# Reading an Interface: A Minibinder for Demethylmenaquinone Methyltransferase

The surface our binder covers is largely helical. It brings together the target's N-terminal segment, a short hydrophobic stretch running from a helix into a loop, a later helix rich in polar side chains, and part of the C-terminal tail. The target is a eukaryotic demethylmenaquinone methyltransferase, and the binder is a helical miniprotein of 93 residues.

Target sequence: MLTSARTFLSRSGISNVAARSFAQGPASGGSISDDLLQKLGSLSTQALVDGLWVMGWPSAQIDGARPLSASMKCVGRAVTLNFVPARPDIAQDKPAGGQSPEYEAFELCGPNEVLVMASVGPWESVGGDIKFLRLKQRAIGGLVTDGSVRDTDEIINYGFPCFAYSTTARQGPAAMQPWECNGVLNISGITVRPGDAIVGDQDGVVCVPAKVAETVYNIAHGREVIEGIVKEELVKNPGPPGKFYPFMSGKIKPESPLGQLLASKGITPENSNQFEGTADW

Starting binder: SSFFYREVKSFADRGKYDDALLVGFLSARKHRPDAETARLRLALYDSPEVRRFAAEQGPAAELLHRLVMALLAIAFEDDGAEDEAERVLRRYL

Predicted starting complex, target first:
Amino acid sequence: MLTSARTFLSRSGISNVAARSFAQGPASGGSISDDLLQKLGSLSTQALVDGLWVMGWPSAQIDGARPLSASMKCVGRAVTLNFVPARPDIAQDKPAGGQSPEYEAFELCGPNEVLVMASVGPWESVGGDIKFLRLKQRAIGGLVTDGSVRDTDEIINYGFPCFAYSTTARQGPAAMQPWECNGVLNISGITVRPGDAIVGDQDGVVCVPAKVAETVYNIAHGREVIEGIVKEELVKNPGPPGKFYPFMSGKIKPESPLGQLLASKGITPENSNQFEGTADW
Amino acid sequence: SSFFYREVKSFADRGKYDDALLVGFLSARKHRPDAETARLRLALYDSPEVRRFAAEQGPAAELLHRLVMALLAIAFEDDGAEDEAERVLRRYL
């Protein structure tokens, strides 16, 4: 009897496209509440990566985007902007000036949005001083790019969080043009949809898909609770941390040292839903 | 695990059936439930509300619903609940 179910799942290689199409999140940031966004921003990016991993979600870290200063943190719903390499025959296919996709994107960003800008290369500038003055005026939640920014001192003085691959003196965009605001974005090989949660800290930038954001928060928060308990125990009673592993990727057995430690804190499968997302008892 | 059942139930209770099916699919694919938890999930996915949603939202929603049921059938079989696995297969697959 399992042969039919397994055959159906095997054929789902074709139907995974249909499941993915149905699973599309909202076109804008309407599905992640401000409360959930704040909760996600209270967690480390590594905890969010772990939560996504427990869900079986594909890699969602935007590699290469680094904060312009070490204290920068961001959280917000994605407003996406892509660029395409410049070509003379398509320059007029998009509005120029105030109606360009670039400024359309700027006007969608406020304190709870992160502007996510996919450059065409790591050294291509997505903007600088005057453009980013508008982002300061809108008090944006942050800016993330896999390209460059210019006028770095001015951007840091503006005070909004900015994560970029590099900085450059190049005018920008010199070899590329803004193309689409709030489209599905490829940035550093990661898919970002408008309205996804973007969280950045010193360890990098993570995209938490809107469709799974609530569940990812619940998993990541629970894992941070366990991690805090283990850290407190090891500070109090120094020893090899392997004694309490695995807890990040597997079940916690009640008889294990970790299970006993959690029980000593009053935490068991029978009385705590916070654990259940990090392990099967 | 009961965590993912509670996540799925929370979405379904709020009428967020697309979220319930997506989280249900991803979680069961990654962490296949035991038969007891699979029965609880089956009751949610087999409810009139979820069935109506899947049928009315088009072929992609209908397919996701069937994918979730296929994972439950495997969970029943793996846990020795062969009659339940067979009923799910006949009805949905």

Every structure and outcome here is a computed prediction, not a laboratory measurement. All mutations are in the binder, and each design is built on and compared with the incumbent, the best design so far.

## 1. p.Lys30Arg

Binder Lys30, in helix 2, rests against target Gly56. Would you keep p.Lys30Arg or drop it?

Result: Either way; predicted binding hardly shifts, and the starting binder remains the incumbent.

Arginine retains the contact, leans on target Trp53 and hydrogen-bonds to its backbone, while binder Leu89 loses target Ser4. An extra hydrogen bond may be worth little when water can serve both partners.

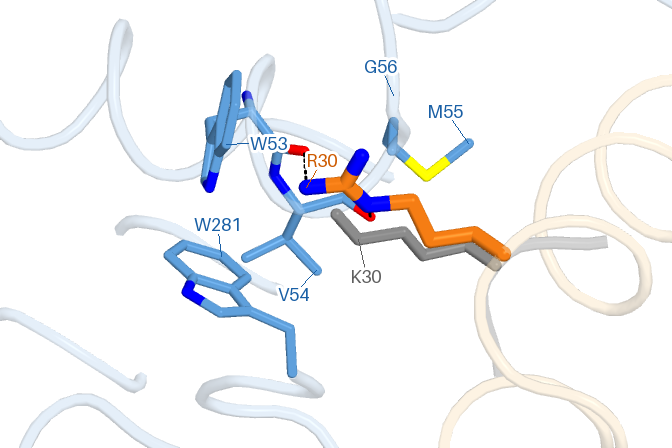
The p.Lys30Arg site, with the old side chain gray, the new one orange, and target residues including Trp53 and Gly56 blue. Here and below, any dashes link polar atoms that lie close in one sampled model; some don't hold up in repeat predictions, and the text doesn't count them.

## 2. p.Glu86Lys

Binder Glu86, in helix 6, has no lasting contact with the target. We need a binder at least as good as the incumbent. Does p.Glu86Lys clear that bar?

Result: Yes, it is predicted to match the incumbent, though a tie is not carried forward.

Lysine finds no steady partner either, which probably explains why reversing the charge matters so little.

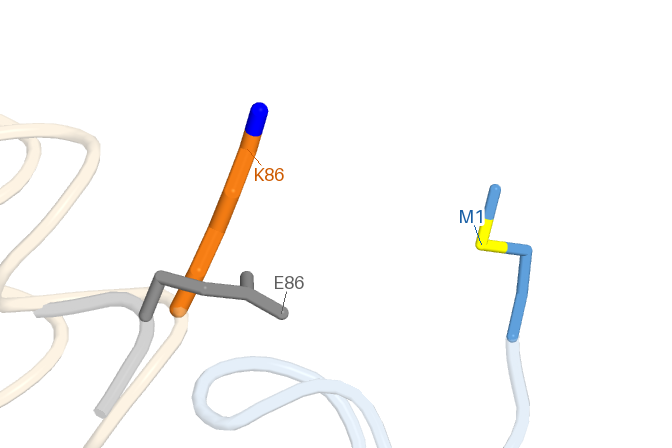
The p.Glu86Lys site with target Met1.

## 3. p.Leu22Trp

Binder Leu22, in helix 2, lies against target Ala23 and Lys211. Were the binder to carry p.Leu22Trp, how would it fare?

Result: Likely on par with the incumbent, so leucine stays.

The larger ring touches target Ile14, Val17 and Lys211. Binder Phe25 picks up target Ile14, and binder Leu63 and Leu67 reach target Val17, but binder Asp18 and Leu64 let go of target Phe22. The gains and losses plausibly cancel.

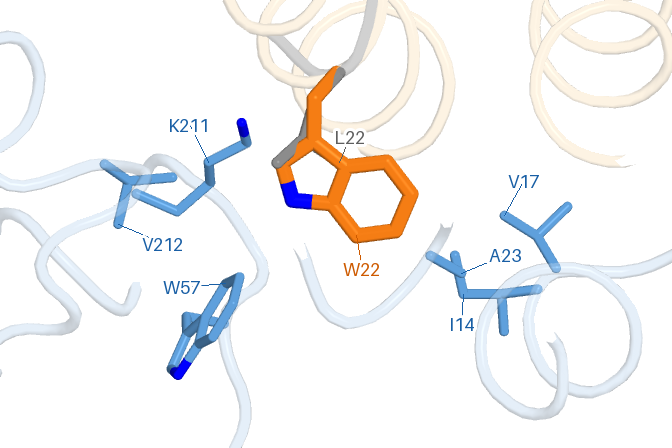
The p.Leu22Trp site among target Ile14, Val17, Ala23 and Lys211.

## 4. p.Glu77Leu

Binder Glu77, in helix 5, touches target Leu2. Can the p.Glu77Leu design out-bind the incumbent?

Result: No, the prediction is a tie, and glutamate stays.

Leucine touches the same residue, while binder Leu89 loses target Ser4. Pairing two leucines looks attractive, but a chain end may be too mobile to reward it.

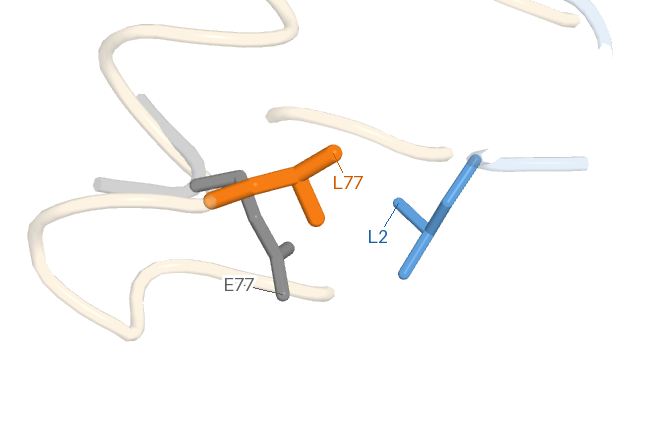
The p.Glu77Leu site with target Leu2.

## 5. p.Glu7Lys

Binder Glu7, in helix 1, sits against target Thr215 and Asn218 and hydrogen-bonds to both. Is the p.Glu7Lys design a poorer binder than the incumbent?

Result: Yes, it is predicted to be far poorer, and it is dropped.

The binder can no longer be placed reliably on the target, so we have no new contacts to inspect. A carboxylate accepts hydrogen bonds, whereas lysine's positive amino group donates them. The swap probably disrupts an anchor of the interface.

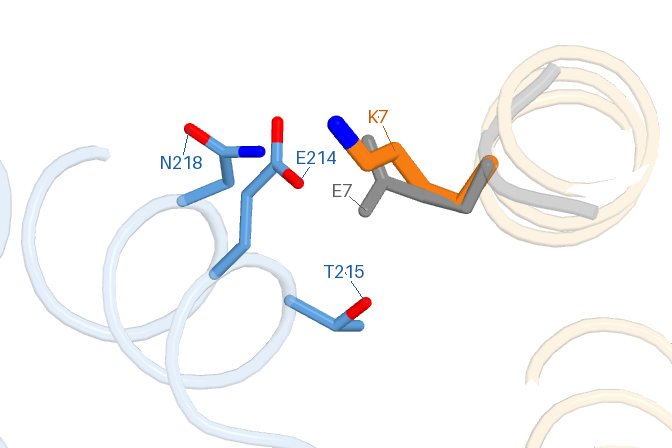
The p.Glu7Lys site with target Glu214, Thr215 and Asn218.

## 6. p.Phe11Tyr

One turn along helix 1, binder Phe11 leans on target Glu214. Is binding gained or reduced with p.Phe11Tyr?

Result: Gained, by prediction. This design becomes the incumbent.

Tyrosine hydrogen-bonds to both the backbone and the side chain of target Thr215. Its added hydroxyl likely suits this polar helix better than a bare ring does. Elsewhere, binder Lys30 gains target Trp53 and binder Leu67 gains target Leu9 and Val17, while binder Ala61 loses target Phe22.

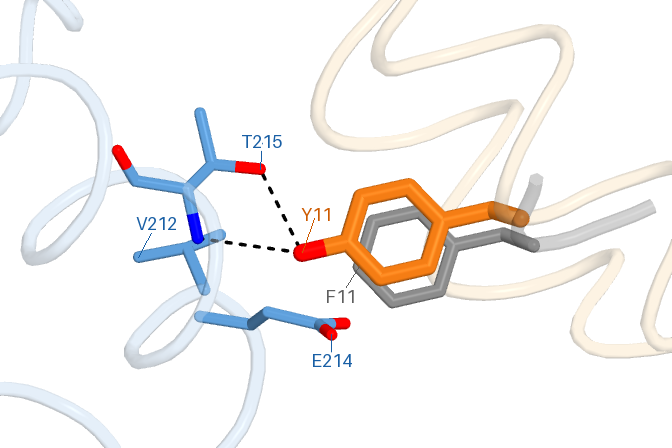
The p.Phe11Tyr site with target Val212, Glu214 and Thr215.

## 7. p.Asp19Asn

Binder Asp19, in helix 2, forms a salt bridge with target Lys211 in the starting complex but only grazes it in the incumbent. Would you keep p.Asp19Asn or drop it?

Result: Keep it; predicted binding improves. Asn19 joins Tyr11 in the incumbent.

Asparagine hydrogen-bonds to the backbone of target Lys211. An amide can donate to a backbone carbonyl, as a carboxylate cannot, and this may outweigh a poorly used charge. Binder Ala61 also regains target Phe22, while binder Leu67 loses target Val17.

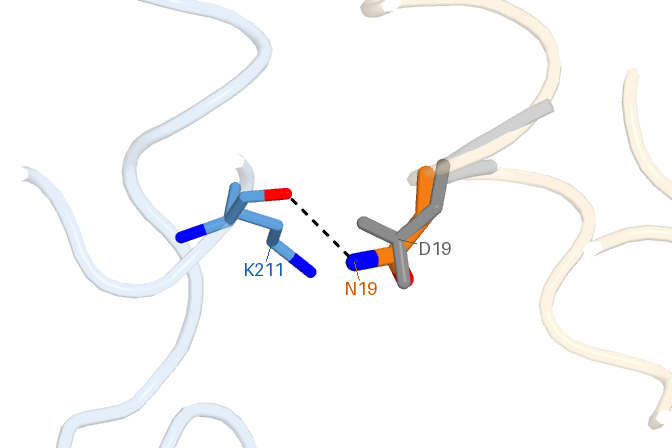
The p.Asp19Asn site with target Lys211.

## 8. p.Val23Thr and p.Leu64Phe

Binder Val23, in helix 2, contacts target Met55 and Thr215; binder Leu64, in helix 5, contacts target Phe22. With both p.Val23Thr and p.Leu64Phe, is the design at least as good as the incumbent?

Result: Yes, it is a predicted match. Neither mutation is retained.

Threonine only brushes target Met55, Val212 and Thr215, whereas phenylalanine spreads across target Ala18, Ala19 and Phe22. Looser packing at one site may offset broader packing at the other, but we cannot separate their effects.

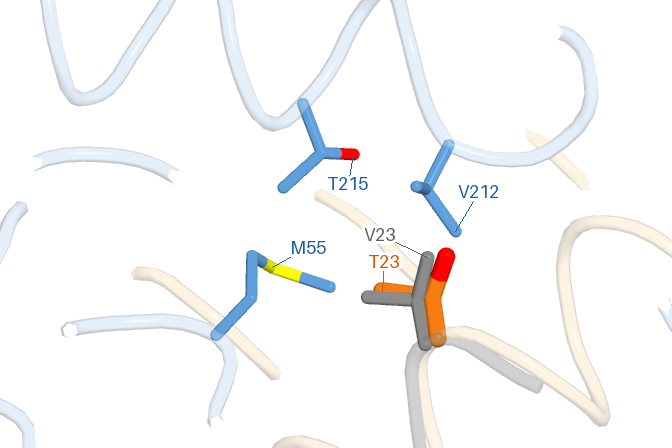
The p.Val23Thr site with target Met55, Val212 and Thr215.

## 9. p.Leu26Phe

Binder Leu26, in helix 2, nestles against target Met55 and Trp57. How would a binder carrying p.Leu26Phe fare against the incumbent?

Result: We expect about the same binding, and leucine stays.

The ring keeps target Trp57 and trades Met55 for Ala19 and Gly56. Binder Ile74 gains target Leu9, while binder Leu22 loses target Val212. This patch seems to accept either hydrophobic shape.

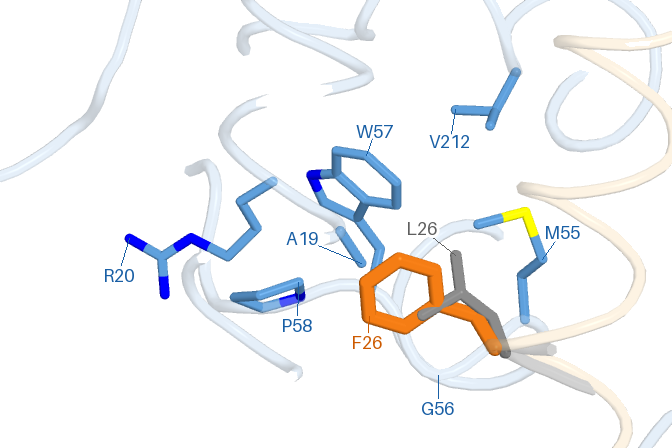
The p.Leu26Phe site among target Ala19, Met55, Gly56 and Trp57.

## 10. p.Glu77Gln

Binder Glu77 still lies against target Leu2. Can p.Glu77Gln, which preserves the shape but removes the charge, yield a stronger binder than the incumbent?

Result: No, computed binding is level, and the incumbent stands.

Glutamine makes the same contact, suggesting that the charge contributes little here.

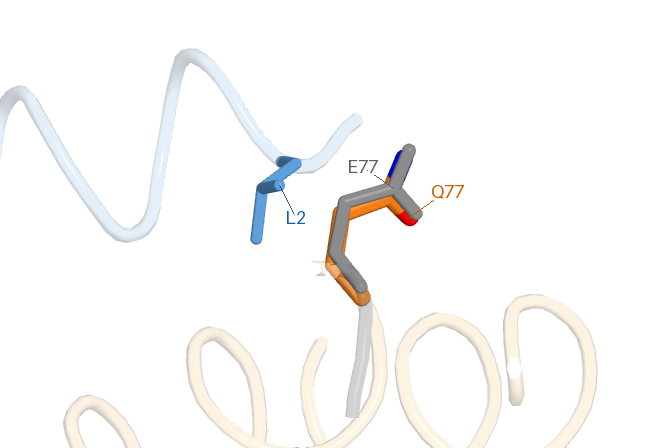
The p.Glu77Gln site with target Leu2.

## 11. p.Lys16Leu and p.Leu63Ala

Binder Lys16, in the loop between helices 1 and 2, has no steady target partner. Binder Leu63, in helix 5, skims target Phe8 and Ser12. Do p.Lys16Leu and p.Leu63Ala together make a poorer binder than the incumbent?

Result: No, they are predicted to make a better one. Both enter the incumbent.

The new leucine settles against target Gly29, and the alanine lightly touches target Ala18. The gain could come from nonpolar packing on the target loop, from trimming an underused side chain, or from both. Neither mutation is tested alone, so neither can take the credit.

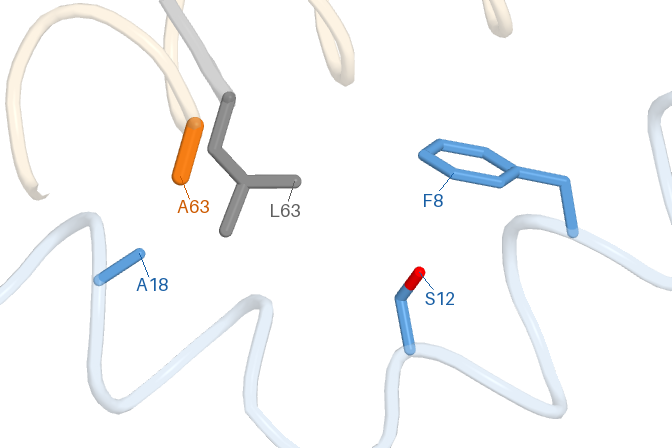
The p.Leu63Ala site with target Phe8, Ser12 and Ala18.

## 12. p.Ala70Trp

Binder Ala70, in helix 5, fits against target Phe8 and Leu9. Is binding gained or reduced with p.Ala70Trp?

Result: Neither; modelled binding is essentially unchanged, and alanine stays.

For all its bulk, tryptophan merely grazes target Phe8. Binder Leu67 loses that same residue, and binder Asp18 loses its salt bridge to target Lys211. The contacts do not explain why these losses cost so little.

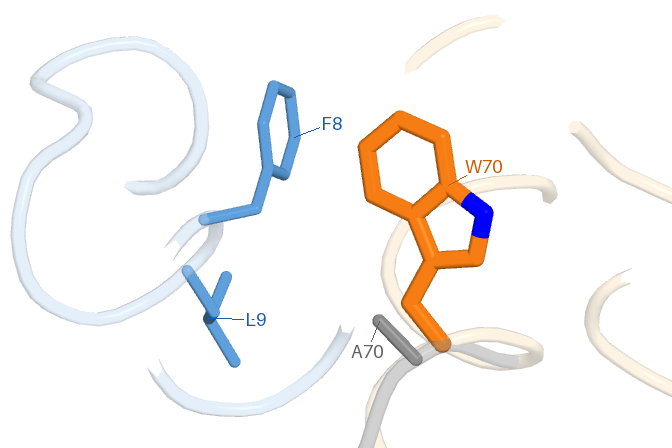
The p.Ala70Trp site with target Phe8 and Leu9.

## 13. p.Leu67Tyr

Binder Leu67, in helix 5, meets target Phe8 and Ser15. Would you keep p.Leu67Tyr or drop it?

Result: Either way; predicted binding holds steady, so the incumbent keeps leucine.

Tyrosine preserves both contacts and adds target Leu9, Ile14 and Ala18, while the salt bridge between binder Asp18 and target Lys211 disappears. The wider footprint may be too superficial to help.

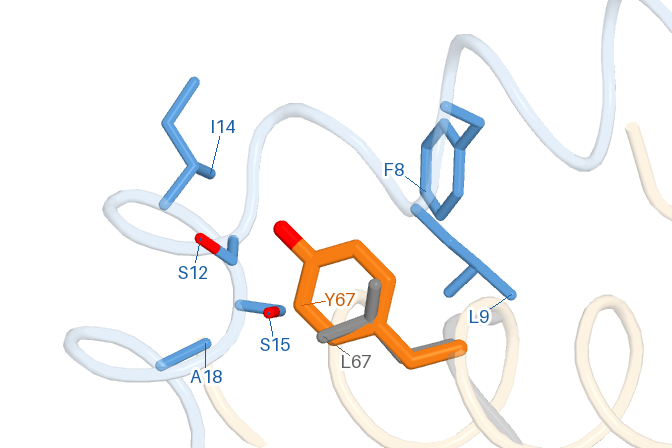
The p.Leu67Tyr site among target Phe8, Leu9, Ile14, Ser15 and Ala18.

## 14. p.Glu77Trp

Binder Glu77 now makes only glancing contact with target Met1 and Thr3. We again need a binder at least as good as the incumbent. Does p.Glu77Trp clear the bar?

Result: Yes, it is predicted to match the incumbent, without replacing it.

Tryptophan rests on target Leu2 and binder Arg90 reaches target Met1, while binder Asp18 loses its salt bridge to target Lys211. With leucine, glutamine and tryptophan all tying glutamate, this position appears largely indifferent to chemistry.

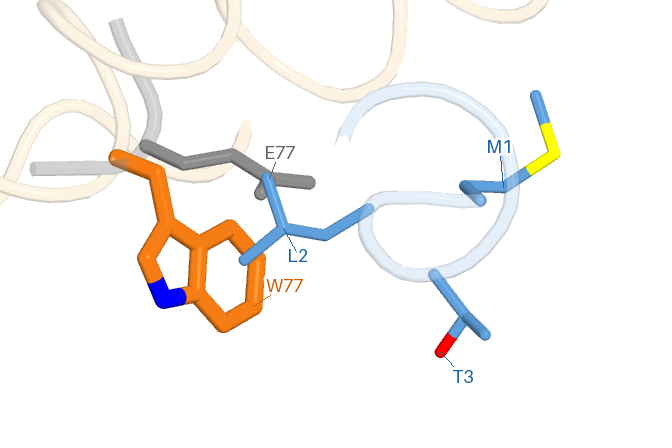
The p.Glu77Trp site with target Met1, Leu2 and Thr3.

## What this target asks of a binder

The best overall is design 11, carrying p.Phe11Tyr, p.Lys16Leu, p.Asp19Asn and p.Leu63Ala. It is predicted to bind far better than the starting binder, with a confidently modelled interface.

Final binder: SSFFYREVKSYADRGLYDNALLVGFLSARKHRPDAETARLRLALYDSPEVRRFAAEQGPAAEALHRLVMALLAIAFEDDGAEDEAERVLRRYL

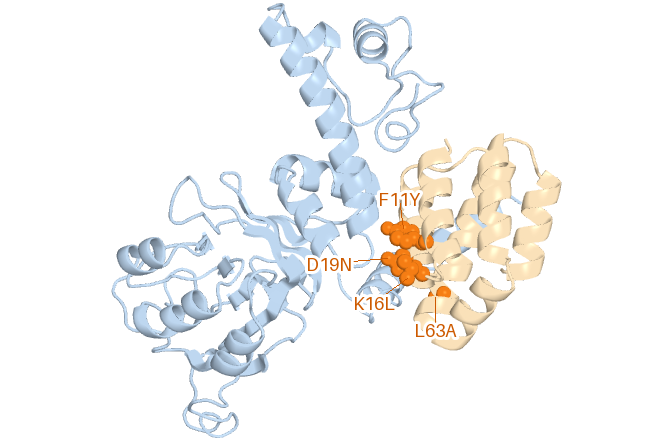
The final complex, with the target pale blue, the binder pale orange, and side chains that differ from the start as orange spheres.

The predictions favor well-matched hydrogen bonding to the target from Lys211 to Asn218. On the binder, that means an acceptor such as glutamate at position 7, a hydroxyl-bearing ring at 11 and a neutral amide at 19. They also favor binder Leu16 and Ala63, taken as a pair.

Around these, the modelled interface places binder Phe4, Val23 and Leu26 on target Met55, and the nonpolar face of helix 5 on target Phe8, Leu9 and Phe22. Hydrophobic side chains of modest size appear sufficient at binder positions 22, 26, 67 and 70, where larger rings bring no predicted gain. Nor do the substitutions tried at 30, 77 and 86. Above all, the predictions favor preserving binder Glu7 and avoiding lysine in its place.